# Substitutions in a minibinder against a MarR family regulator

The target is a DNA-binding transcriptional regulator of the MarR family, from Actinomycetes.

Target sequence: MDSTRSSATVEAYRLLIADVYQLAGLSRHTAEEIAREEGQSTARWHVLSVLSERPITVSAAARRLGLARQSVQRVVNELKDAGLVVASDNPDDARAPLVRLSDPGRETLARLDDAGGRHRSRLLAGTDLDEASLSQARTTIRQLIRMLSAPAPDEATR

Starting binder, 89 residues: MSFFDAFSQFQKRLTALNQALDRYVAAGNRDPELERALLAALERVEAAVRDLVRALDPGDDYEVSILQHAQDVAYFFRSLVRDQVAKGR

The site is mostly helical. One stretch of the target, from S7 to R36, mixes charged and polar side chains with nonpolar ones such as L15, I17 and A18. Target T42, A43, H46, S71 and R74, with the loop residues L67 and A68, complete the surface. The binder faces it with helix 1, helix 3 and a loop.

All structures and outcomes here are computed predictions, not experimental measurements. Each variant makes substitutions in the binder and is compared with the parent, the best design up to that point.

1. What does F to R at position 4 do? The variant comes out behind in the prediction. In helix 1, the parent's F4 lies against target H29, E32, E33 and R36. Arginine might seem to suit the glutamates, but no reliable bound arrangement emerges, so a ring may matter more here than charge pairing.

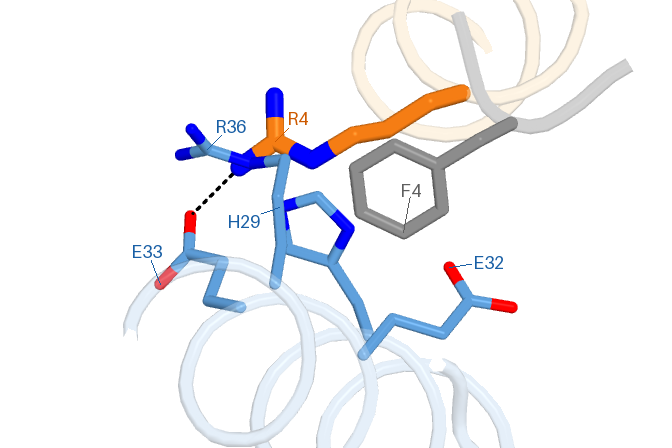
F to R at position 4 beside target H29, E32, E33 and R36, with the old side chain gray, the new one orange and target residues blue. Dashes in these pictures mark polar contacts in a single prediction; some don't hold up in repeat predictions, and the text doesn't count them.

2. How does D to L at position 83 fare? It is expected to give a weaker binder. D83, in helix 3, forms a salt bridge with target R14, which leucine cannot do. That loss is a plausible cause, though the variant's placement is uncertain.

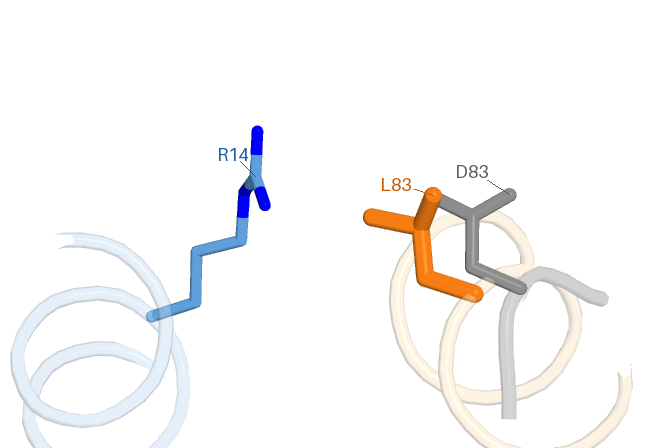
D to L at position 83, with target R14.

3. What follows from Q to M at position 11? The variant comes out ahead in the prediction and becomes the parent. Glutamine in helix 1 rests on target G25, while methionine also reaches L26 and H29. Glycine leaves room on a helix surface, and a flexible nonpolar side chain probably fills it better.

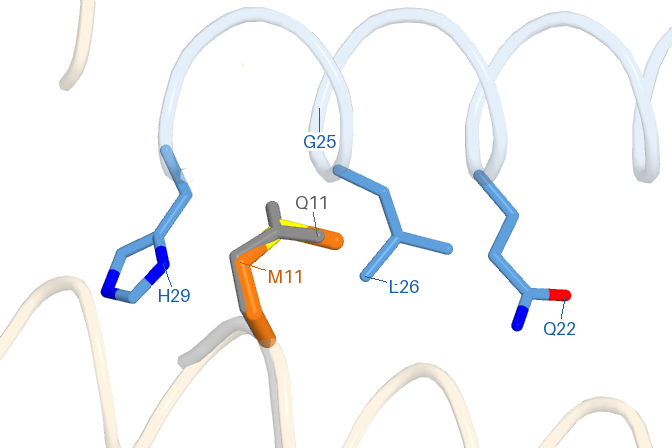
Q to M at position 11, with target Q22, G25, L26 and H29.

4. What if F to D at position 4 accompanies L to T at position 14? A far weaker binder is expected. In the parent, F4 covers the target patch around E32 and E33, and L14, also in helix 1, touches target Q22. The variant cannot be placed reliably. Aspartate may repel the glutamates and threonine offers less packing surface, but their effects cannot be separated.

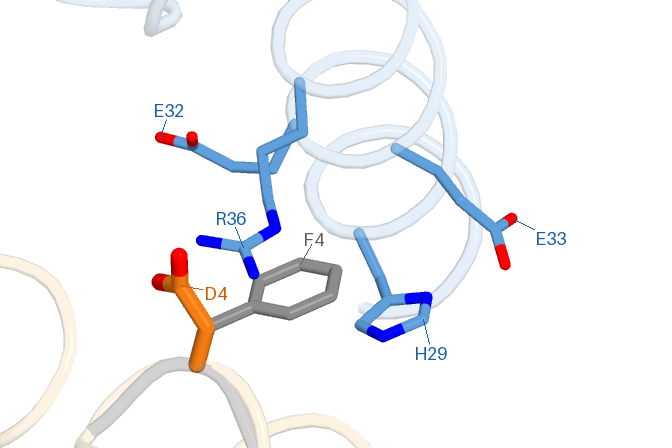
F to D at position 4, overlaid on the parent's pose, with target H29, E32, E33 and R36.

5. How does F to R at position 4 fare now that the parent carries M11? It falls far behind in the prediction. Again the ring that meets target H29, E32, E33 and R36 is gone, and no dependable complex results. M11 apparently cannot compensate.

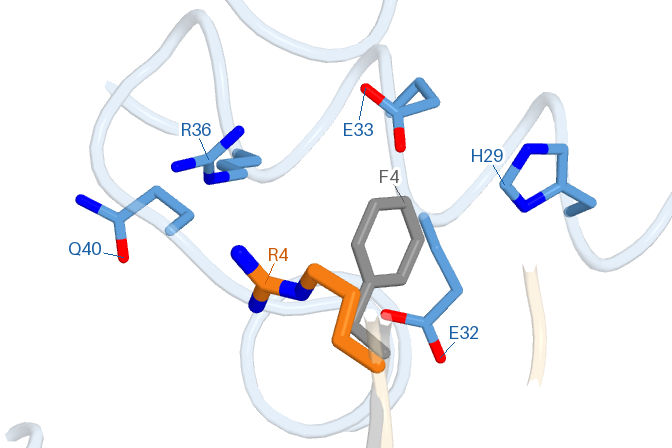
F to R at position 4, with target H29, E32, E33, R36 and Q40.

6. What comes of F to Y at position 7 with Y to E at position 62? The pair is expected to make a much weaker binder. The parent's F7, in helix 1, lies against target R28 and H29. Its Y62, in helix 3, contacts target A43, H46 and L67 and hydrogen bonds to H46. The new contacts are uncertain. Glutamate seems a poor replacement for that ring, but either substitution could contribute.

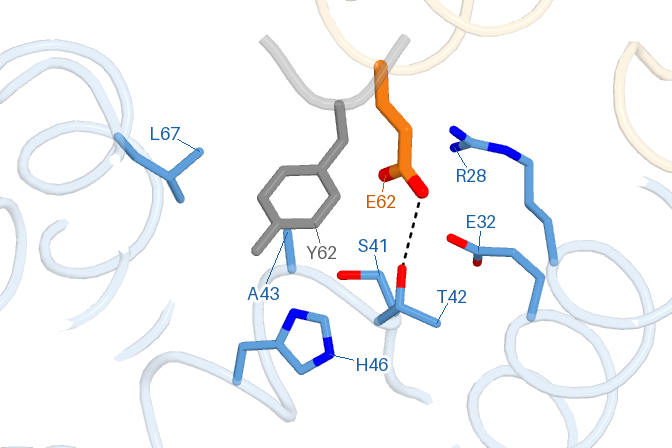
Y to E at position 62, with target R28, E32, S41, T42, A43, H46 and L67.

7. What is the effect of V to A at position 73? The variant is expected to be a stronger binder, and A73 is carried forward. Both side chains touch target Y21 from helix 3. With alanine, binder D72 also meets Y21, and binder H69 hydrogen bonds to its backbone. The smaller residue may let the helix settle closer.

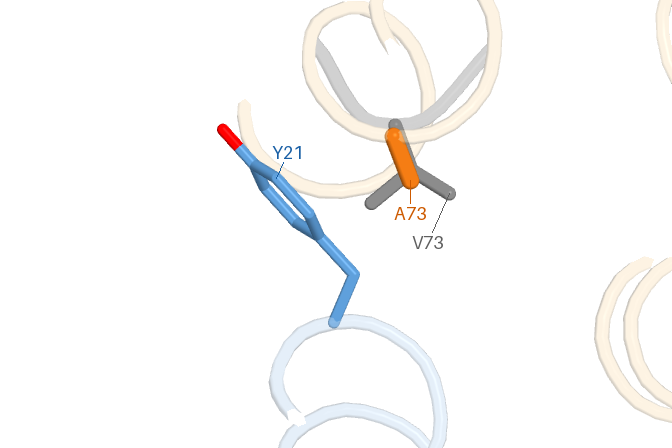
V to A at position 73, with target Y21.

8. Where does F to Y at position 4 land? It is about level in the prediction, so F4 stays. Tyrosine still covers target H29, E32 and R36, though no longer E33. Keeping an aromatic ring appears to preserve what matters.

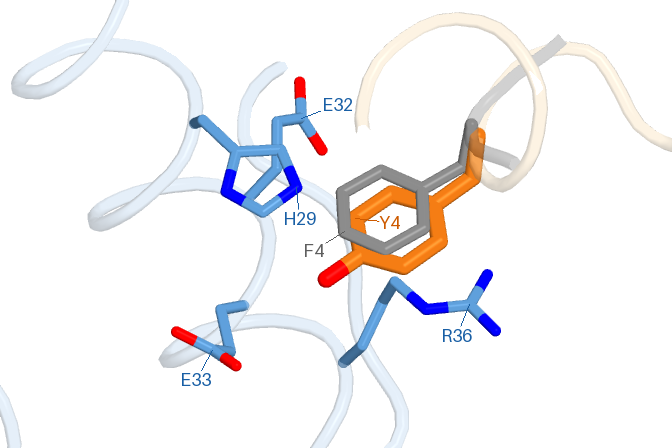
F to Y at position 4, with target H29, E32, E33 and R36.

9. What happens with F to D at position 4 and N to S at position 18? This variant comes out far behind in the prediction, with no trustworthy binding geometry. It gives up the F4 ring and the helix 1 asparagine that hydrogen bonds to target D19 and Q22. Serine may be too short for those bonds, but its share of the loss is unknown.

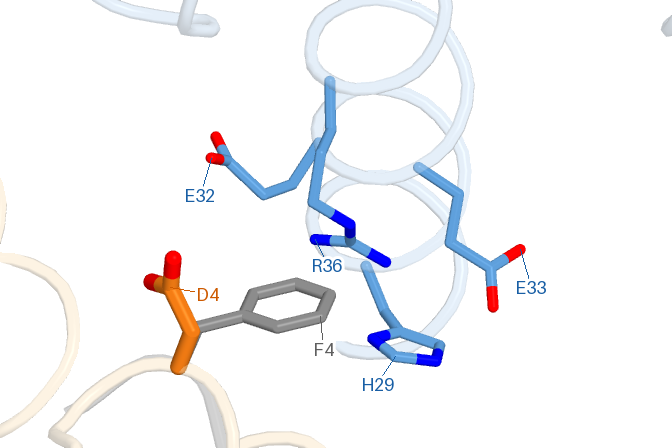
F to D at position 4, with target H29, E32, E33 and R36.

10. Does D to I at position 72 change anything? Predicted binding is about the same, and the parent stands. Either side chain leans on target Y21 from helix 3, and binder H69 gains a contact with target A24. Extra nonpolar surface here seems to add little.

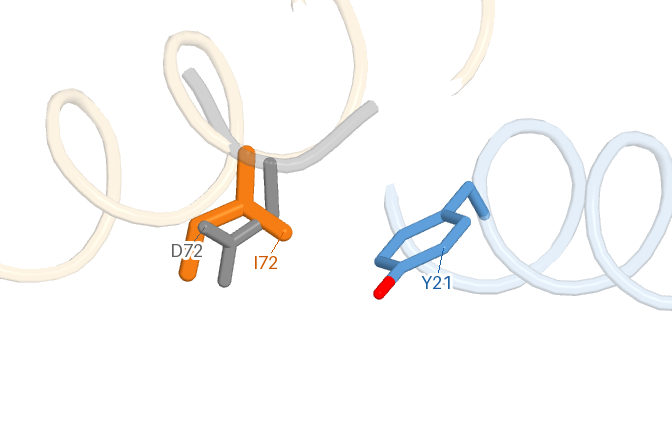
D to I at position 72, with target Y21.

11. How do Y to E at position 62 and F to R at position 77 fare together? The result is expected to be a far weaker binder. The parent's Y62 sits against target A43, H46 and L67, and its F77 against target A18. The variant has no clear placement. Swapping these helix 3 rings for charges probably spoils the packing, though neither substitution is tested alone.

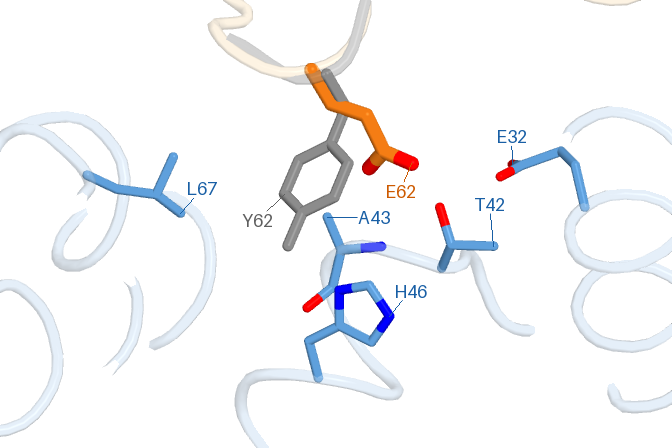
Y to E at position 62, overlaid on the parent's pose, with target E32, T42, A43, H46 and L67.

12. What about D to H at position 61? The prediction is roughly a tie, and D61 remains. Early in helix 3, both residues touch target S71 and hydrogen bond to it, which suggests the negative charge is dispensable.

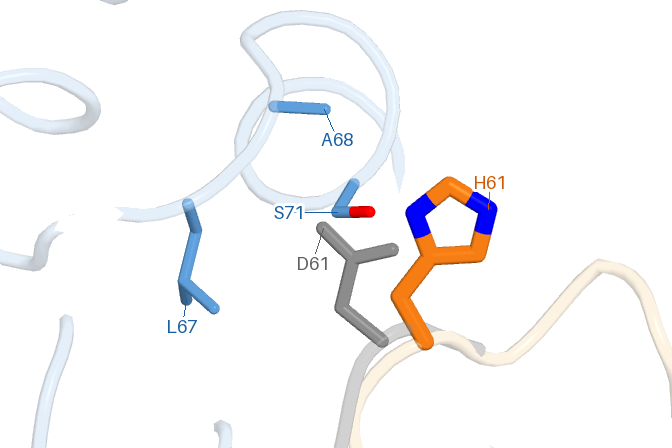
D to H at position 61, with target L67, A68 and S71.

13. What results from D to A at position 60 with F to L at position 76? The variant ends up far behind in the prediction. Loop position 60 only grazes target R74, before and after. In helix 3, F76 spans target R14, I17, A18 and Y21, whereas leucine reaches only Y21. That lost packing is the likelier explanation, although the two substitutions are not separated.

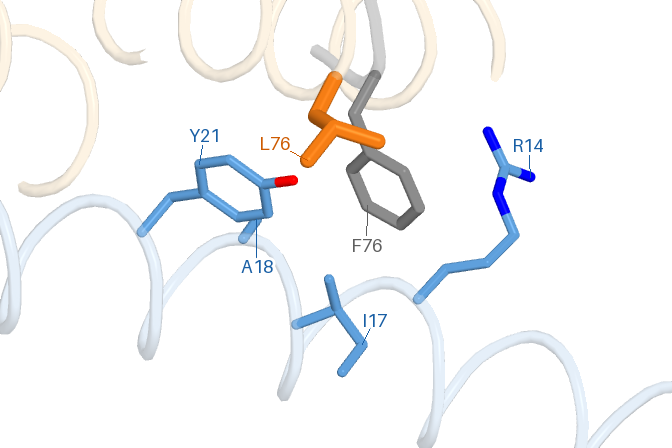
F to L at position 76, with target R14, I17, A18 and Y21.

14. How does F to H at position 7 compare? It is expected to bind about as well, and F7 is retained. Histidine gives up the contact with target R28 but stays against target H29 and hydrogen bonds to it, while binder S8 loses its own bond to H29. The gain and losses may cancel.

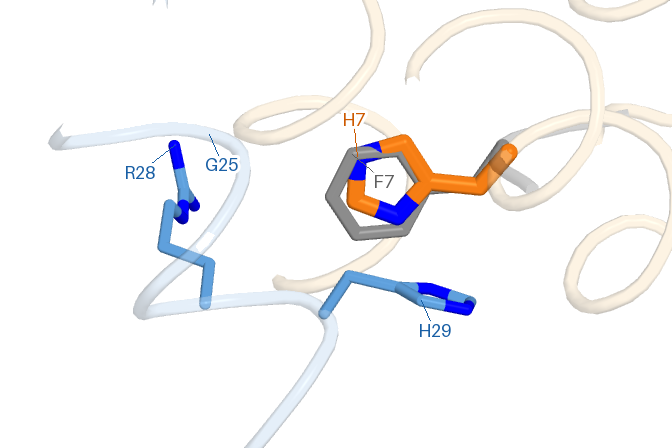
F to H at position 7, with target G25, R28 and H29.

15. What do Q to L at position 84 and K to R at position 87 do? Together they come out ahead in the prediction, and both enter the parent. Late in helix 3, position 84 trades a hydrogen bond to target E11 for packing against it. R87 keeps lysine's salt bridge to E11 but sits near the like charge of target R14. Binder L21 also gains contact with target L15, so added nonpolar packing may explain the result.

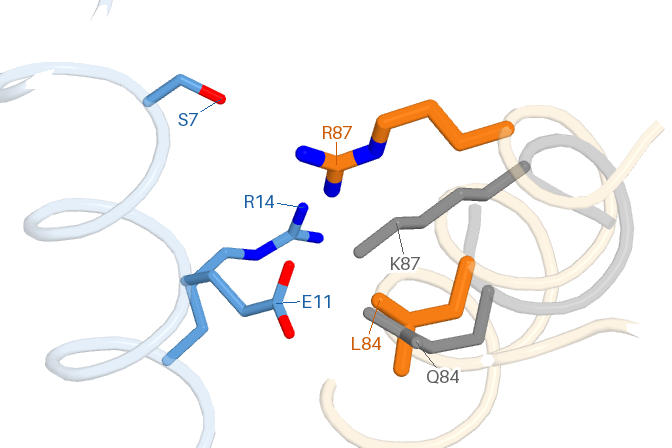
Q to L at position 84 and K to R at position 87, with target S7, E11 and R14.

16. What does the reversal, R to K at position 87, show? The prediction barely moves, so R87 stays. Lysine keeps the salt bridge to target E11 without the close approach to target R14. Since this variant retains L84, the leucine probably accounts for the previous gain.

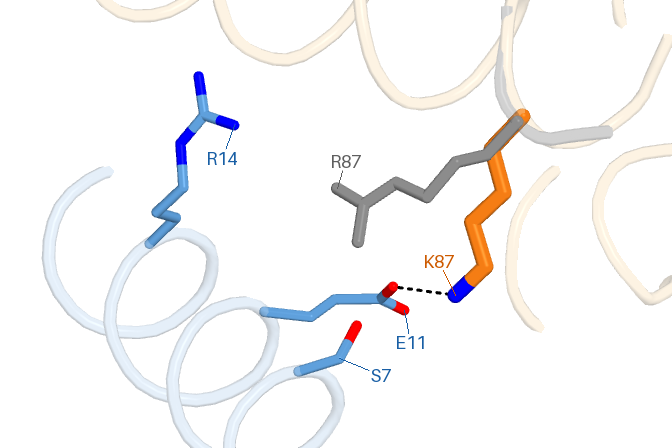
R to K at position 87, with target S7, E11 and R14.

17. How does T to H at position 15 turn out? A weaker binder is expected. Both residues hydrogen bond from helix 1 to target Q22, so the contacts do not explain the difference.

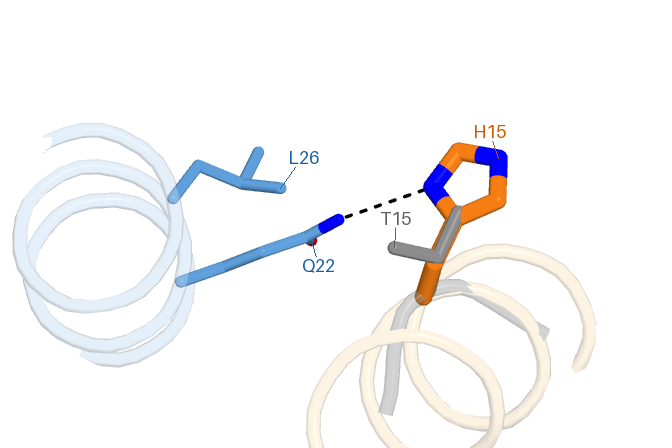
T to H at position 15, with target Q22 and L26.

18. What is the effect of F to N at position 4? It comes out far behind in the prediction. Where the ring covers target H29, E32, E33 and R36, asparagine makes no lasting contact. The salt bridge from binder D57 to target R74 also disappears, suggesting that the ring helps seat the wider interface.

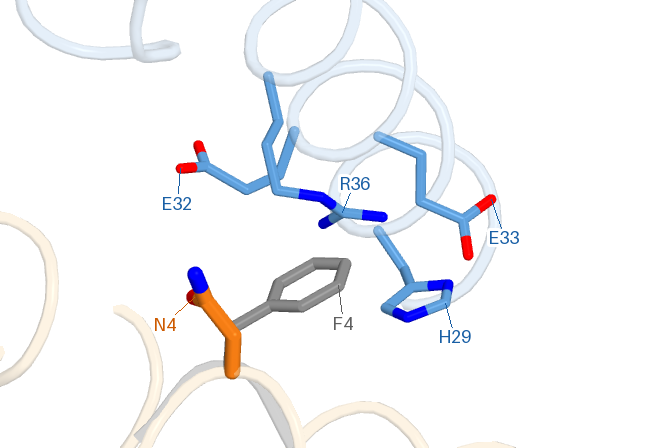
F to N at position 4, with target H29, E32, E33 and R36.

The best design overall is variant 15, which is expected to be a far stronger binder than the start. It carries Q to M at position 11, V to A at position 73, Q to L at position 84 and K to R at position 87.

Final sequence: MSFFDAFSQFMKRLTALNQALDRYVAAGNRDPELERALLAALERVEAAVRDLVRALDPGDDYEVSILQHAQDAAYFFRSLVRDLVARGR

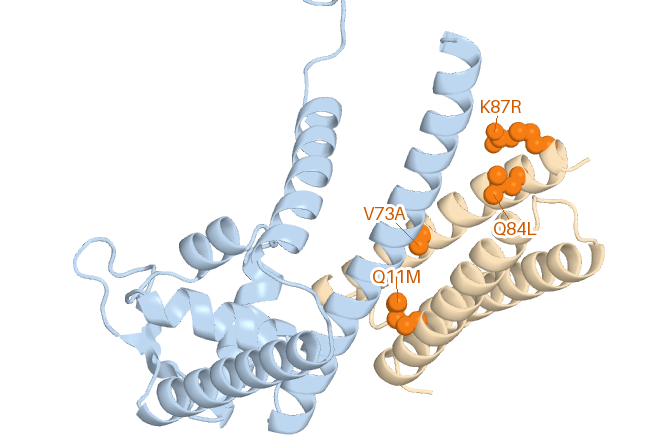
The final complex, with the target pale blue, the binder pale orange and side chains that differ from the start as orange spheres.

On binder helix 1, the predictions favor phenylalanine or tyrosine at position 4, phenylalanine or histidine at 7, and methionine at 11 over target G25. Threonine is preferred to histidine at 15. On helix 3, they favor a small alanine at 73 against target Y21, aspartate at 83 for target R14, and leucine at 84 with either lysine or arginine at 87 for target E11. Binder positions 61 and 72 tolerate the alternatives tried.

Binder N18 and the rings of Y62, F76 and F77 also look worth keeping, though that evidence comes only from paired substitutions. The clearest thing to avoid in these predictions is replacing a packed aromatic ring with a charged or small polar side chain, above all at position 4, even though the target surface there is rich in charges.